Worked mutations on a helical minibinder against an anti-sigma-factor antagonist

The target is an anti-sigma-factor antagonist from Anaeromyxobacter, and the sequence shown may be one domain of it. The binder is a 75-residue minibinder.

Target sequence: MLHLRLEHRNGALVVTPLAARLDAESAVELRTLIAGQAVGRRRVVVSLEHVATMDGSALAALISILKSMDPGAELRLARASPSVRALLARTRLDALFPTFDDEAAALGG

Starting design: MSRRRERLRKLNRAKRIYRLLKEDEENSPVGDSDLEFVLKALKEYIDDRLRRRRREAREDEDEFDFEREELRRAA

Co-folded model of the target and the binder:
Amino acid sequence: MLHLRLEHRNGALVVTPLAARLDAESAVELRTLIAGQAVGRRRVVVSLEHVATMDGSALAALISILKSMDPGAELRLARASPSVRALLARTRLDALFPTFDDEAAALGG
Amino acid sequence: MSRRRERLRKLNRAKRIYRLLKEDEENSPVGDSDLEFVLKALKEYIDDRLRRRRREAREDEDEFDFEREELRRAA
């Protein structure tokens, strides 16, 4: 079971998964929980502070969440580990999900 | 219009990513399950956005044609 921390800051939703690994099972839970919360929001920040690794199914969940959001809305990432940053680069998804060093930077702009 | 332009830029970025990942998949000696999951989701995202854009384009086209006809008649 995936545990999440949710915060509402500056009109954005900040989601912090508390799992060390985001895989196929947690991706289903992540998509279900966040997609409903993301409706109508212009910005969602997913903080990867606790996440050491992700796989492609977790990335697919992020894409599905973005699809469920309004076309102009953004899904931003914060605190991606070196492993997660490497995966984003390899899949080129760092061009689709703006990535930031921390939540404050991801909430700016 | 800036929101419309930004939506188009995001869609074009997703299309570019999809094309590049398809090239990577074709050049990979072994299948990559991460890549397969991402490609599937990305295609669904692109298809969804294209459907929405086609609706917007038809709506704009109809609105533009009506407005153009009114201006032409008035002139």

Every structure here is a computed model, and every verdict on binding is inferred from such models, not measured in a laboratory.

The starting design lays two helices on the target. In helix 1, Ile17, Leu20 and Leu21 rest on the target's Arg92, which also pairs with the binder's Asp24. Lower on the same helix, Arg7 and Lys10 meet the target loop around Pro71 to Ala73. Asp32, in the loop between the helices, pairs with the target's Arg90. In helix 2, Phe37, Val38, Ala41 and Tyr45 cover a largely greasy strip from Gly56 to Lys67, with Val38 also reaching Leu93. Arg49 holds the backbone of Leu66, Lys67 and Met69. Each mutant below is compared with the working design, which changes only when a mutant is predicted to bind better.

1. The first mutant puts histidine in place of Ala14 and valine in place of Ala41. Ala14, in helix 1, has no steady target contact; Ala41, in helix 2, sits against the target's Ala60 and Ile63. Does this pair of mutations weaken binding?
Result: Yes, by a large margin in the prediction. The model no longer places the binder reliably, so there are no new contacts to read. Both new side chains are bulkier than alanine, which may crowd the interface, but the pair can't be separated. The working design stays.

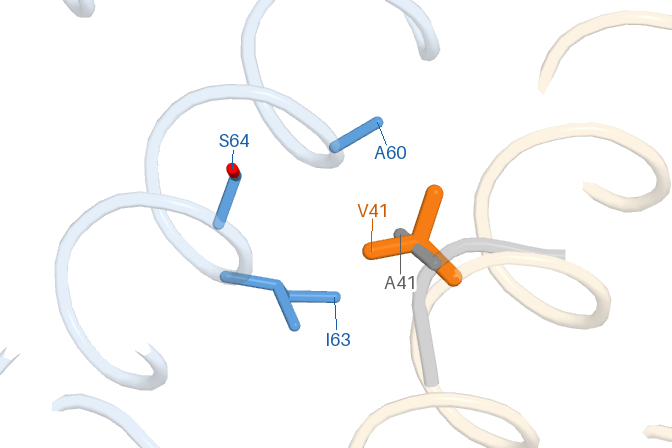
Valine in place of Ala41, near the target's Ala60, Ile63 and Ser64, with the old side chain gray, the new one orange and the target's residues blue. Each close-up shows one of several predicted models, with close polar atoms joined by dashes; the text counts only contacts that most of the models share.

2. The next mutant has leucine in place of Ile17 and aspartate in place of Val38. Ile17 lies on the target's Arg92, and Val38 on its Leu59 and Leu93. Does the double mutation make this binder a better one?
Result: No, a much worse one, by prediction. Again no dependable placement emerges. Aspartate puts a charge where valine met two leucines, a likely problem, though leucine at 17 came with it. The working design stays.

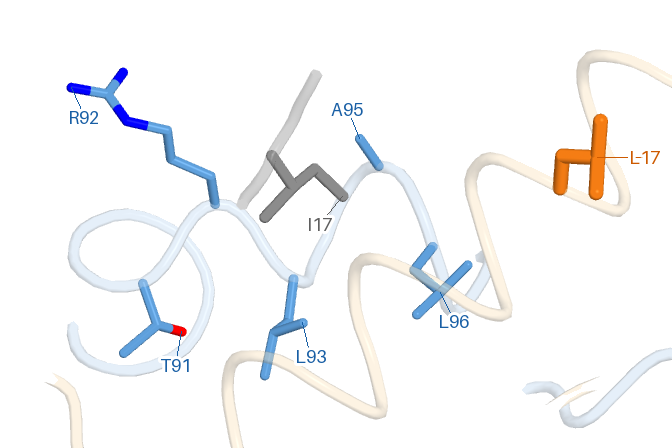
Leucine in place of Ile17, laid onto the earlier design's pose, with the target's Thr91, Arg92, Leu93, Ala95 and Leu96.

3. Here phenylalanine stands in place of Ile17 and aspartate in place of Leu20. Both old residues lie on the target's Arg92. Is this mutant a stronger binder than the working design?
Result: No, it is predicted to be far weaker. Asp20 does form a salt bridge with Arg92, but Phe17 finds no steady partner, and Glu44 loses its salt bridge with the target's Lys67. One new charge pair evidently doesn't make up for the rest. The working design stays.

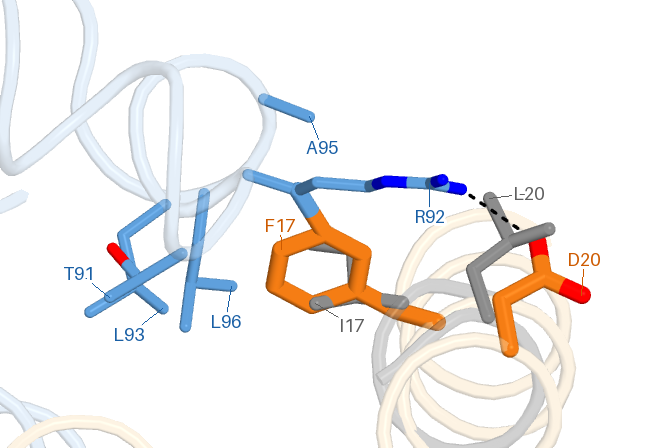
Phenylalanine in place of Ile17 and aspartate in place of Leu20, with the target's Thr91, Arg92, Leu93, Ala95 and Leu96.

4. A single mutation follows: leucine in place of Tyr45 in helix 2. The tyrosine touches the target's Ile63, Leu66 and Lys67. Does losing the aromatic ring weaken binding?
Result: No, the mutation is predicted to strengthen it. Leu45 keeps Ile63 and Lys67 but gives up Leu66. Elsewhere, Lys10 trades its bond to the backbone of Ala73 for a salt bridge with Glu74, Ile17 reaches Leu96, Val38 reaches Thr91, and Arg13 leaves Ala95. A smaller, wholly nonpolar side chain probably suits this greasy spot better. Leu45 joins the working design.

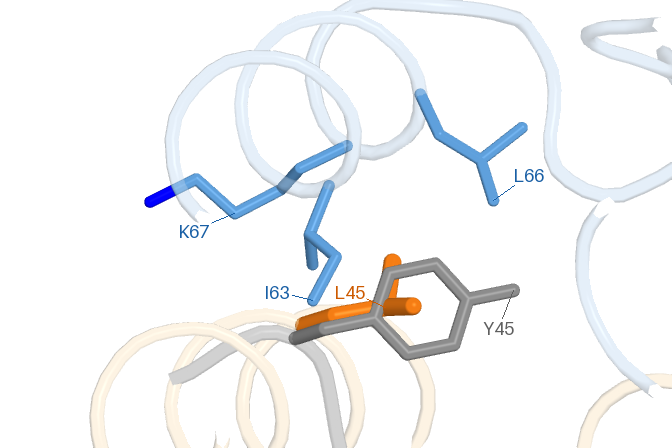
Leucine in place of Tyr45, with the target's Ile63, Leu66 and Lys67.

5. This mutant carries glutamate in place of Arg7 and leucine in place of Asp24, both in helix 1. Arg7 lies against the target's Pro71, and Asp24 pairs with Arg92. Do these mutations make a better binder?
Result: No, a much worse one is predicted. Glu7 has no steady contact, while Leu24 rests on Thr91 and Arg92. Glu23 takes up a salt bridge with Arg92, but Lys10 loses the one with Glu74. Removing Asp24's charge beside an arginine may hurt, yet the contacts don't settle which mutation matters. The working design stays.

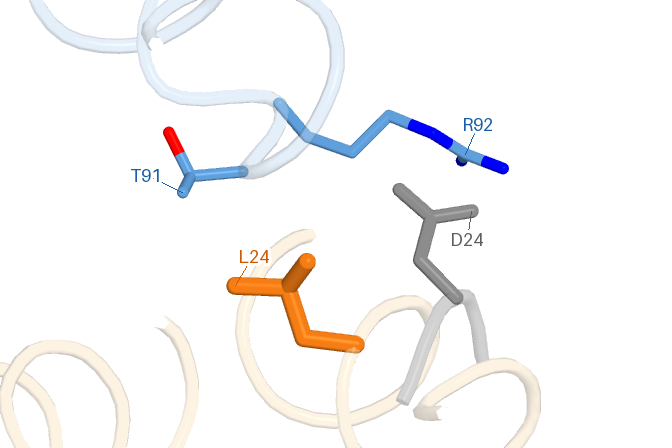
Leucine in place of Asp24, with the old binder laid onto the new pose, beside the target's Thr91 and Arg92.

6. Now glycine alone takes the place of Arg7, which lies against the target's Pro71. Is the glycine mutant a stronger binder than the working design?
Result: No, the two are predicted to be equivalent. Gly7 makes only slight contact with Pro71 and Gly72. The arginine's long side chain seems to add little here. The working design stays.

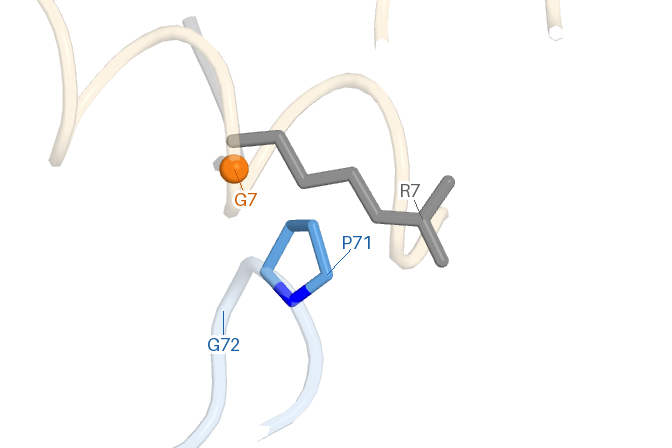
Glycine in place of Arg7, with the target's Pro71 and Gly72.

7. Two nonpolar residues become charged: lysine in place of Ile17 and arginine in place of Phe37. Ile17 now touches the target's Arg92, Ala95 and Leu96; Phe37 touches Gly56 and Ser57. Does this weaken binding?
Result: Yes, the predicted loss is large, and the model finds no convincing placement. Lys17 would bring positive charge towards Arg92, a plausible cause, but the mutations came together. The working design stays.

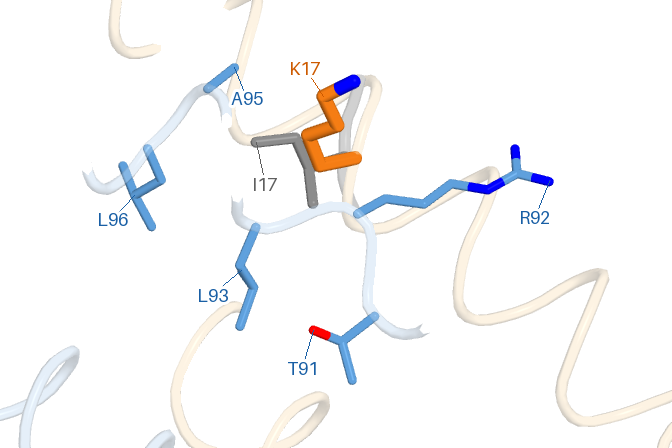
Lysine in place of Ile17, with the target's Thr91, Arg92, Leu93, Ala95 and Leu96.

8. Two neighbours in helix 1 shrink: glycine in place of Leu20 and valine in place of Leu21. Leu20 lies on the target's Arg92, Leu21 on Thr91 and Arg92. Do the mutations make this a better binder?
Result: Yes, a better one is predicted. Gly20's backbone hydrogen-bonds to Arg92, Val21 stays on Arg92, and Leu42 in helix 2 gains Ile63 and Leu93. Less bulk may let the helices settle closer, though neither mutation can claim the gain alone. Gly20 and Val21 both join the working design, alongside Leu45.

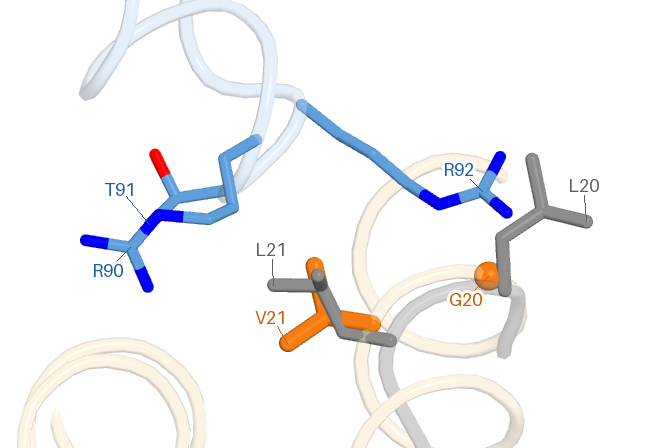
Valine in place of Leu21 and glycine in place of Leu20, with the target's Arg90, Thr91 and Arg92.

9. Alanine takes the place of Arg55, a helix 2 residue with no steady target contact. Is the alanine mutant a stronger binder than the working design?
Result: No, it is predicted to be equivalent. Ala55 touches nothing on the target either, which fits a position outside the interface. The working design stays.

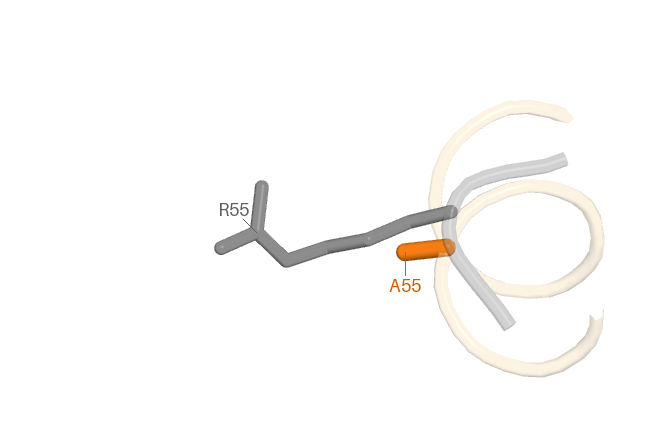
Alanine in place of Arg55, with no target residue close enough to be drawn.

10. Helix 2 takes lysine in place of Leu45 and glutamine in place of Arg52. Leu45 sits on the target's Ile63 and Lys67; Arg52 bonds to the backbone of Lys67 and rests on Pro71. Does this weaken binding?
Result: Yes, greatly, according to the prediction, with no reliable placement left. Lys45 would set like charge near the target's Lys67, a likely cost, but the glutamine may contribute too. The working design stays.

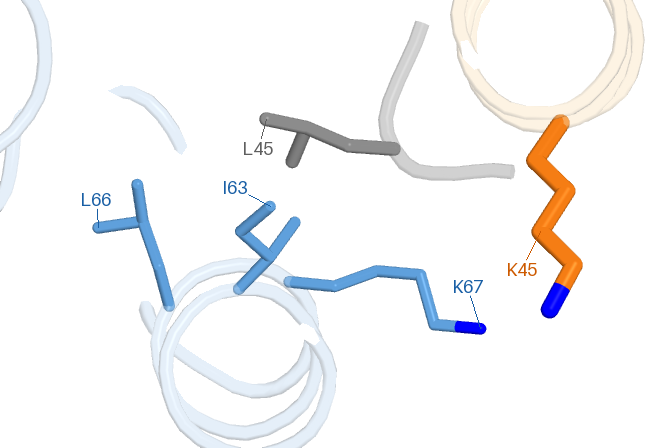
Lysine in place of Leu45, laid onto the earlier design's pose, with the target's Ile63, Leu66 and Lys67.

11. Proline replaces Asp32 in the loop between the helices, where the aspartate pairs with the target's Arg90. Does this mutation make a better binder?
Result: No, a much worse one is predicted. Pro32 has no steady target contact. The lost opposite charge is the simplest explanation, though proline's stiffness could also disturb the loop. The working design stays.

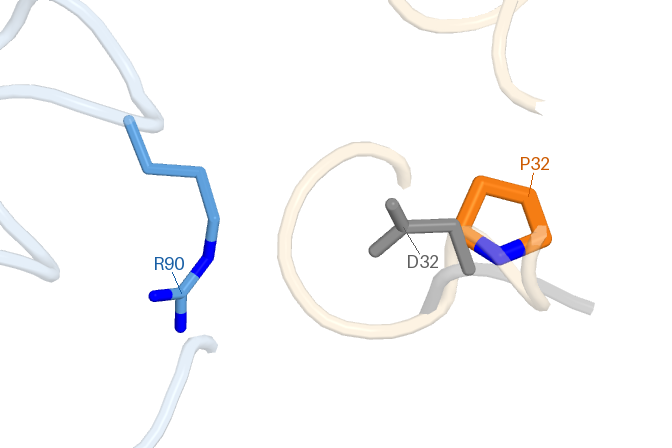
Proline in place of Asp32, with the target's Arg90.

12. This mutant has valine in place of Ile17 and proline in place of Leu35. Ile17 touches the target's Arg92, Ala95 and Leu96; Leu35, in helix 2, touches Thr91. Is it a stronger binder than the working design?
Result: No, it is predicted to be weaker. Val17 keeps only Arg92, and Pro35 has no steady contact. Asp34 loses Leu87 and its salt bridge with Arg90, and Val38 loses Thr91. Proline fits poorly inside a helix, which may explain the losses beside it, but the shorter valine is not cleared. The working design stays.

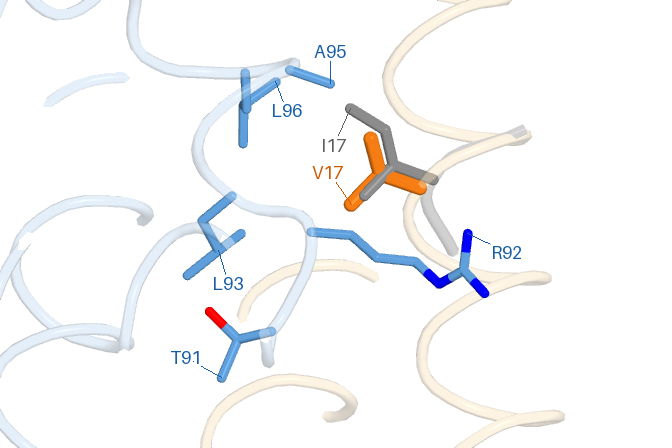
Valine in place of Ile17, with the target's Thr91, Arg92, Leu93, Ala95 and Leu96.

13. Leucine replaces Phe37 in helix 2, where the ring lies on the target's Gly56 and Ser57. Does this mutation weaken binding?
Result: No, predicted binding looks unaffected. Leu37 covers the same two residues, and Leu45 picks up Leu66. A nonpolar side chain seems to be enough here, aromatic or not. The working design stays.

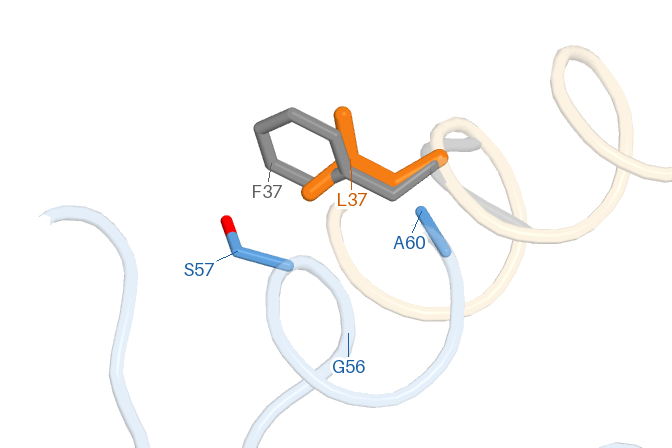
Leucine in place of Phe37, with the target's Gly56, Ser57 and Ala60.

14. Leucine replaces Arg49, and glutamate replaces Asp62. Arg49 bonds to the backbone of the target's Leu66, Lys67 and Met69 and lies on Lys67 and Pro71; Asp62 has no steady contact. Do the mutations make a better binder?
Result: No, the prediction is no different. Neither new residue has a steady contact. Arg3 and Glu6 gain Pro71, and Glu6 also gains Gly72, while Lys10 loses Gly72 and Glu74, and Leu42 loses Leu93. The gains may offset the losses. The working design stays.

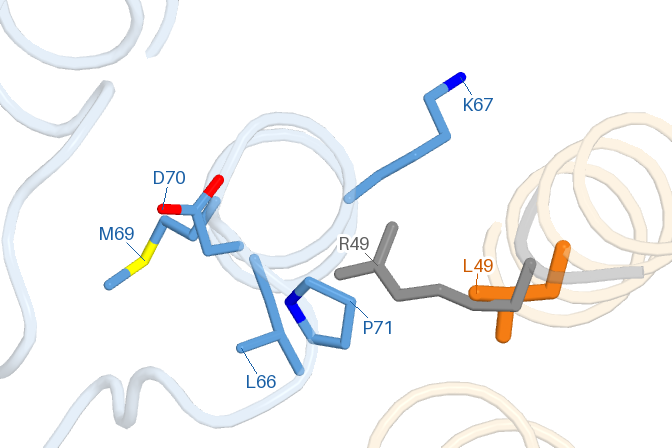
Leucine in place of Arg49, with the target's Leu66, Lys67, Met69, Asp70 and Pro71.

15. Leucine takes the place of Ile17 once more, now with lysine in place of Val38. Ile17 touches the target's Arg92, Ala95 and Leu96; Val38 touches Leu59, Thr91 and Leu93. Is this mutant a stronger binder than the working design?
Result: No, it is predicted to be far weaker, and the model can't place it with confidence. A charged lysine among leucines is a likely cause, though Leu17 shares the suspicion. The working design stays.

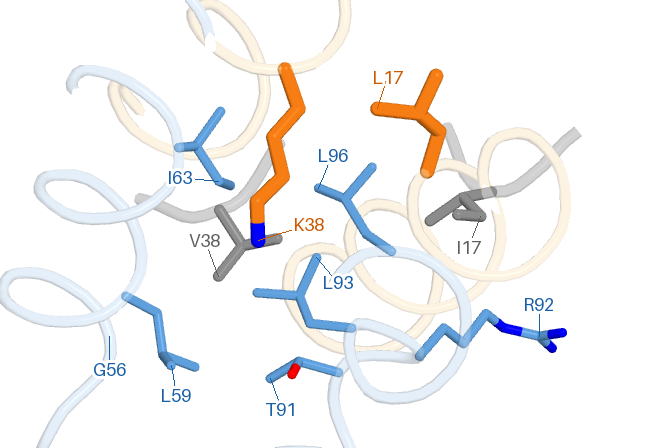
Lysine in place of Val38 and leucine in place of Ile17, laid onto the earlier design's pose, with the target's Gly56, Leu59, Ile63, Thr91, Arg92, Leu93 and Leu96.

16. Glycine in place of Arg7 returns, this time in a working design that carries Gly20 and Val21. The arginine still lies on the target's Pro71. Does the mutation weaken binding now?
Result: No, predicted binding again looks unaffected. Gly7 grazes Pro71 and Gly72, and Glu6 gains contact with Gly72. The arginine still appears dispensable. The working design stays.

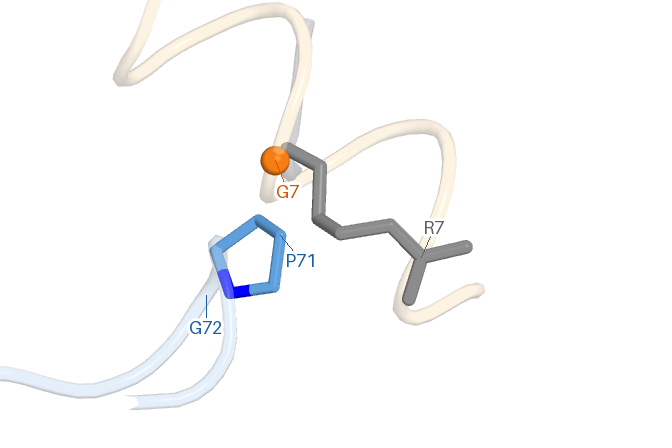
Glycine in place of Arg7, in the later working design, with the target's Pro71 and Gly72.

17. Phenylalanine alone replaces Arg49, the residue that bonds to the backbone of the target's Leu66, Lys67 and Met69. Does this mutation make a better binder?
Result: No, a much worse one is predicted. Phe49 has no steady contact. Lys10 swaps its salt bridge with Glu74 for Pro71 and the backbone of Ala73, Leu42 loses Leu93, and Arg52 loses Pro71. Losing Arg49's own contacts can't be the whole story, since Leu49 lost them too without harm. The working design stays.

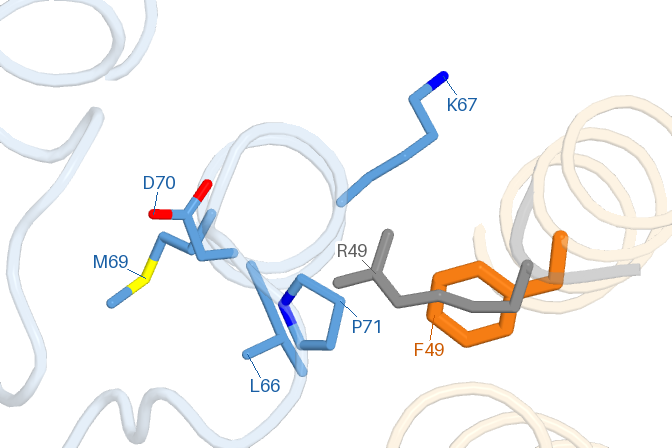
Phenylalanine in place of Arg49, with the target's Leu66, Lys67, Met69, Asp70 and Pro71.

18. Asparagine alone replaces Val38, which touches the target's Leu59, Thr91 and Leu93. Is the asparagine mutant a stronger binder than the working design?
Result: No, it is predicted to be far weaker. Asn38 keeps only Leu93; Asp34 loses Leu87, while Leu45 gains Leu66. A polar group probably sits badly against this nonpolar patch, even without a charge. The working design stays.

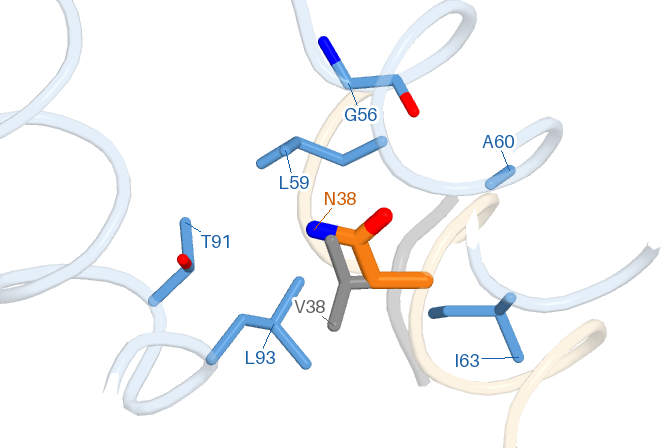
Asparagine in place of Val38, with the target's Gly56, Leu59, Ala60, Ile63, Thr91 and Leu93.

19. Lysine replaces Arg49, keeping the positive charge. The arginine still bonds to the backbone of the target's Leu66, Lys67 and Met69. Does this mutation weaken binding?
Result: Yes, it is predicted to. Lys49 makes no steady contact, Lys10 loses Glu74, and Arg52 loses Pro71. Charge alone evidently doesn't replace the arginine. The working design stays.

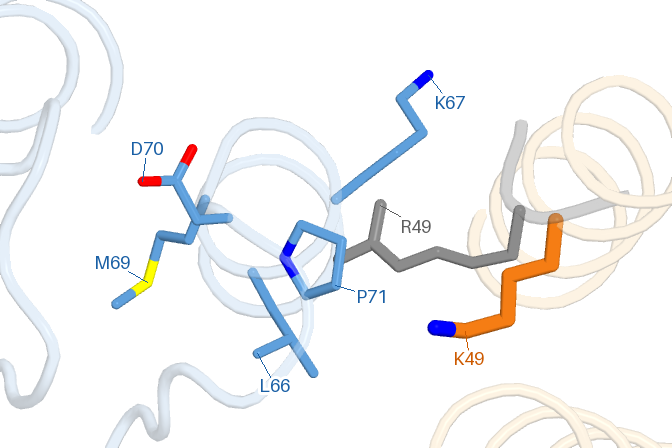
Lysine in place of Arg49, with the target's Leu66, Lys67, Met69, Asp70 and Pro71.

The best design overall is therefore the one reached at mutant 8: the starting design with Leu45, Gly20 and Val21. It is predicted to bind far better than the start.

Final design: MSRRRERLRKLNRAKRIYRGVKEDEENSPVGDSDLEFVLKALKELIDDRLRRRRREAREDEDEFDFEREELRRAA

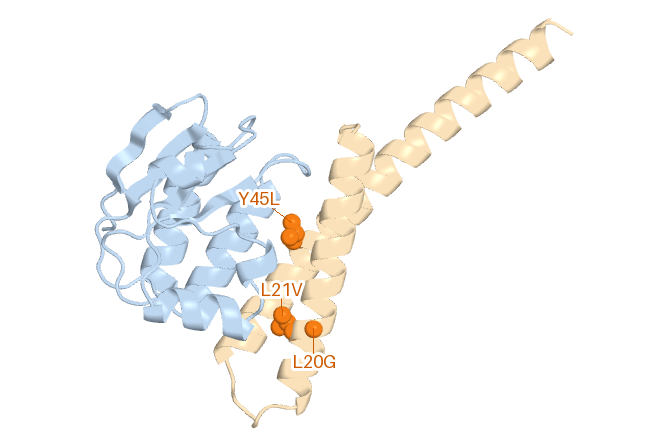
The whole final complex, with the target pale blue, the binder pale orange and the side chains that differ from the start as orange spheres.

What does this target want from a binder? The predictions favor a nonpolar core on helix 2. Position 38 is the clearest case: valine suits the patch of Leu59, Thr91 and Leu93, and asparagine alone is enough to spoil it. Position 37 accepts phenylalanine or leucine. Position 45 does better with leucine than with tyrosine, and lysine there, tested only alongside a change at Arg52, goes with a large loss.

Around the target's Arg90 and Arg92, the predictions favor acidic partners at Asp32 and Asp24, though only Asp32 was tested alone. Small residues at 20 and 21 beside Arg92 are favored as a pair. Ile17 is best kept, with the caution that every change there came with another.

Near Lys67 and Pro71, Arg49 is the safest choice: lysine and phenylalanine are predicted to be worse, while leucine, tested with a distant change, is tolerated. Arg7 can become glycine, and Arg55 alanine, at no predicted cost. The things to avoid are polar or charged groups in the nonpolar core and proline at 32; proline at 35 is suspect too.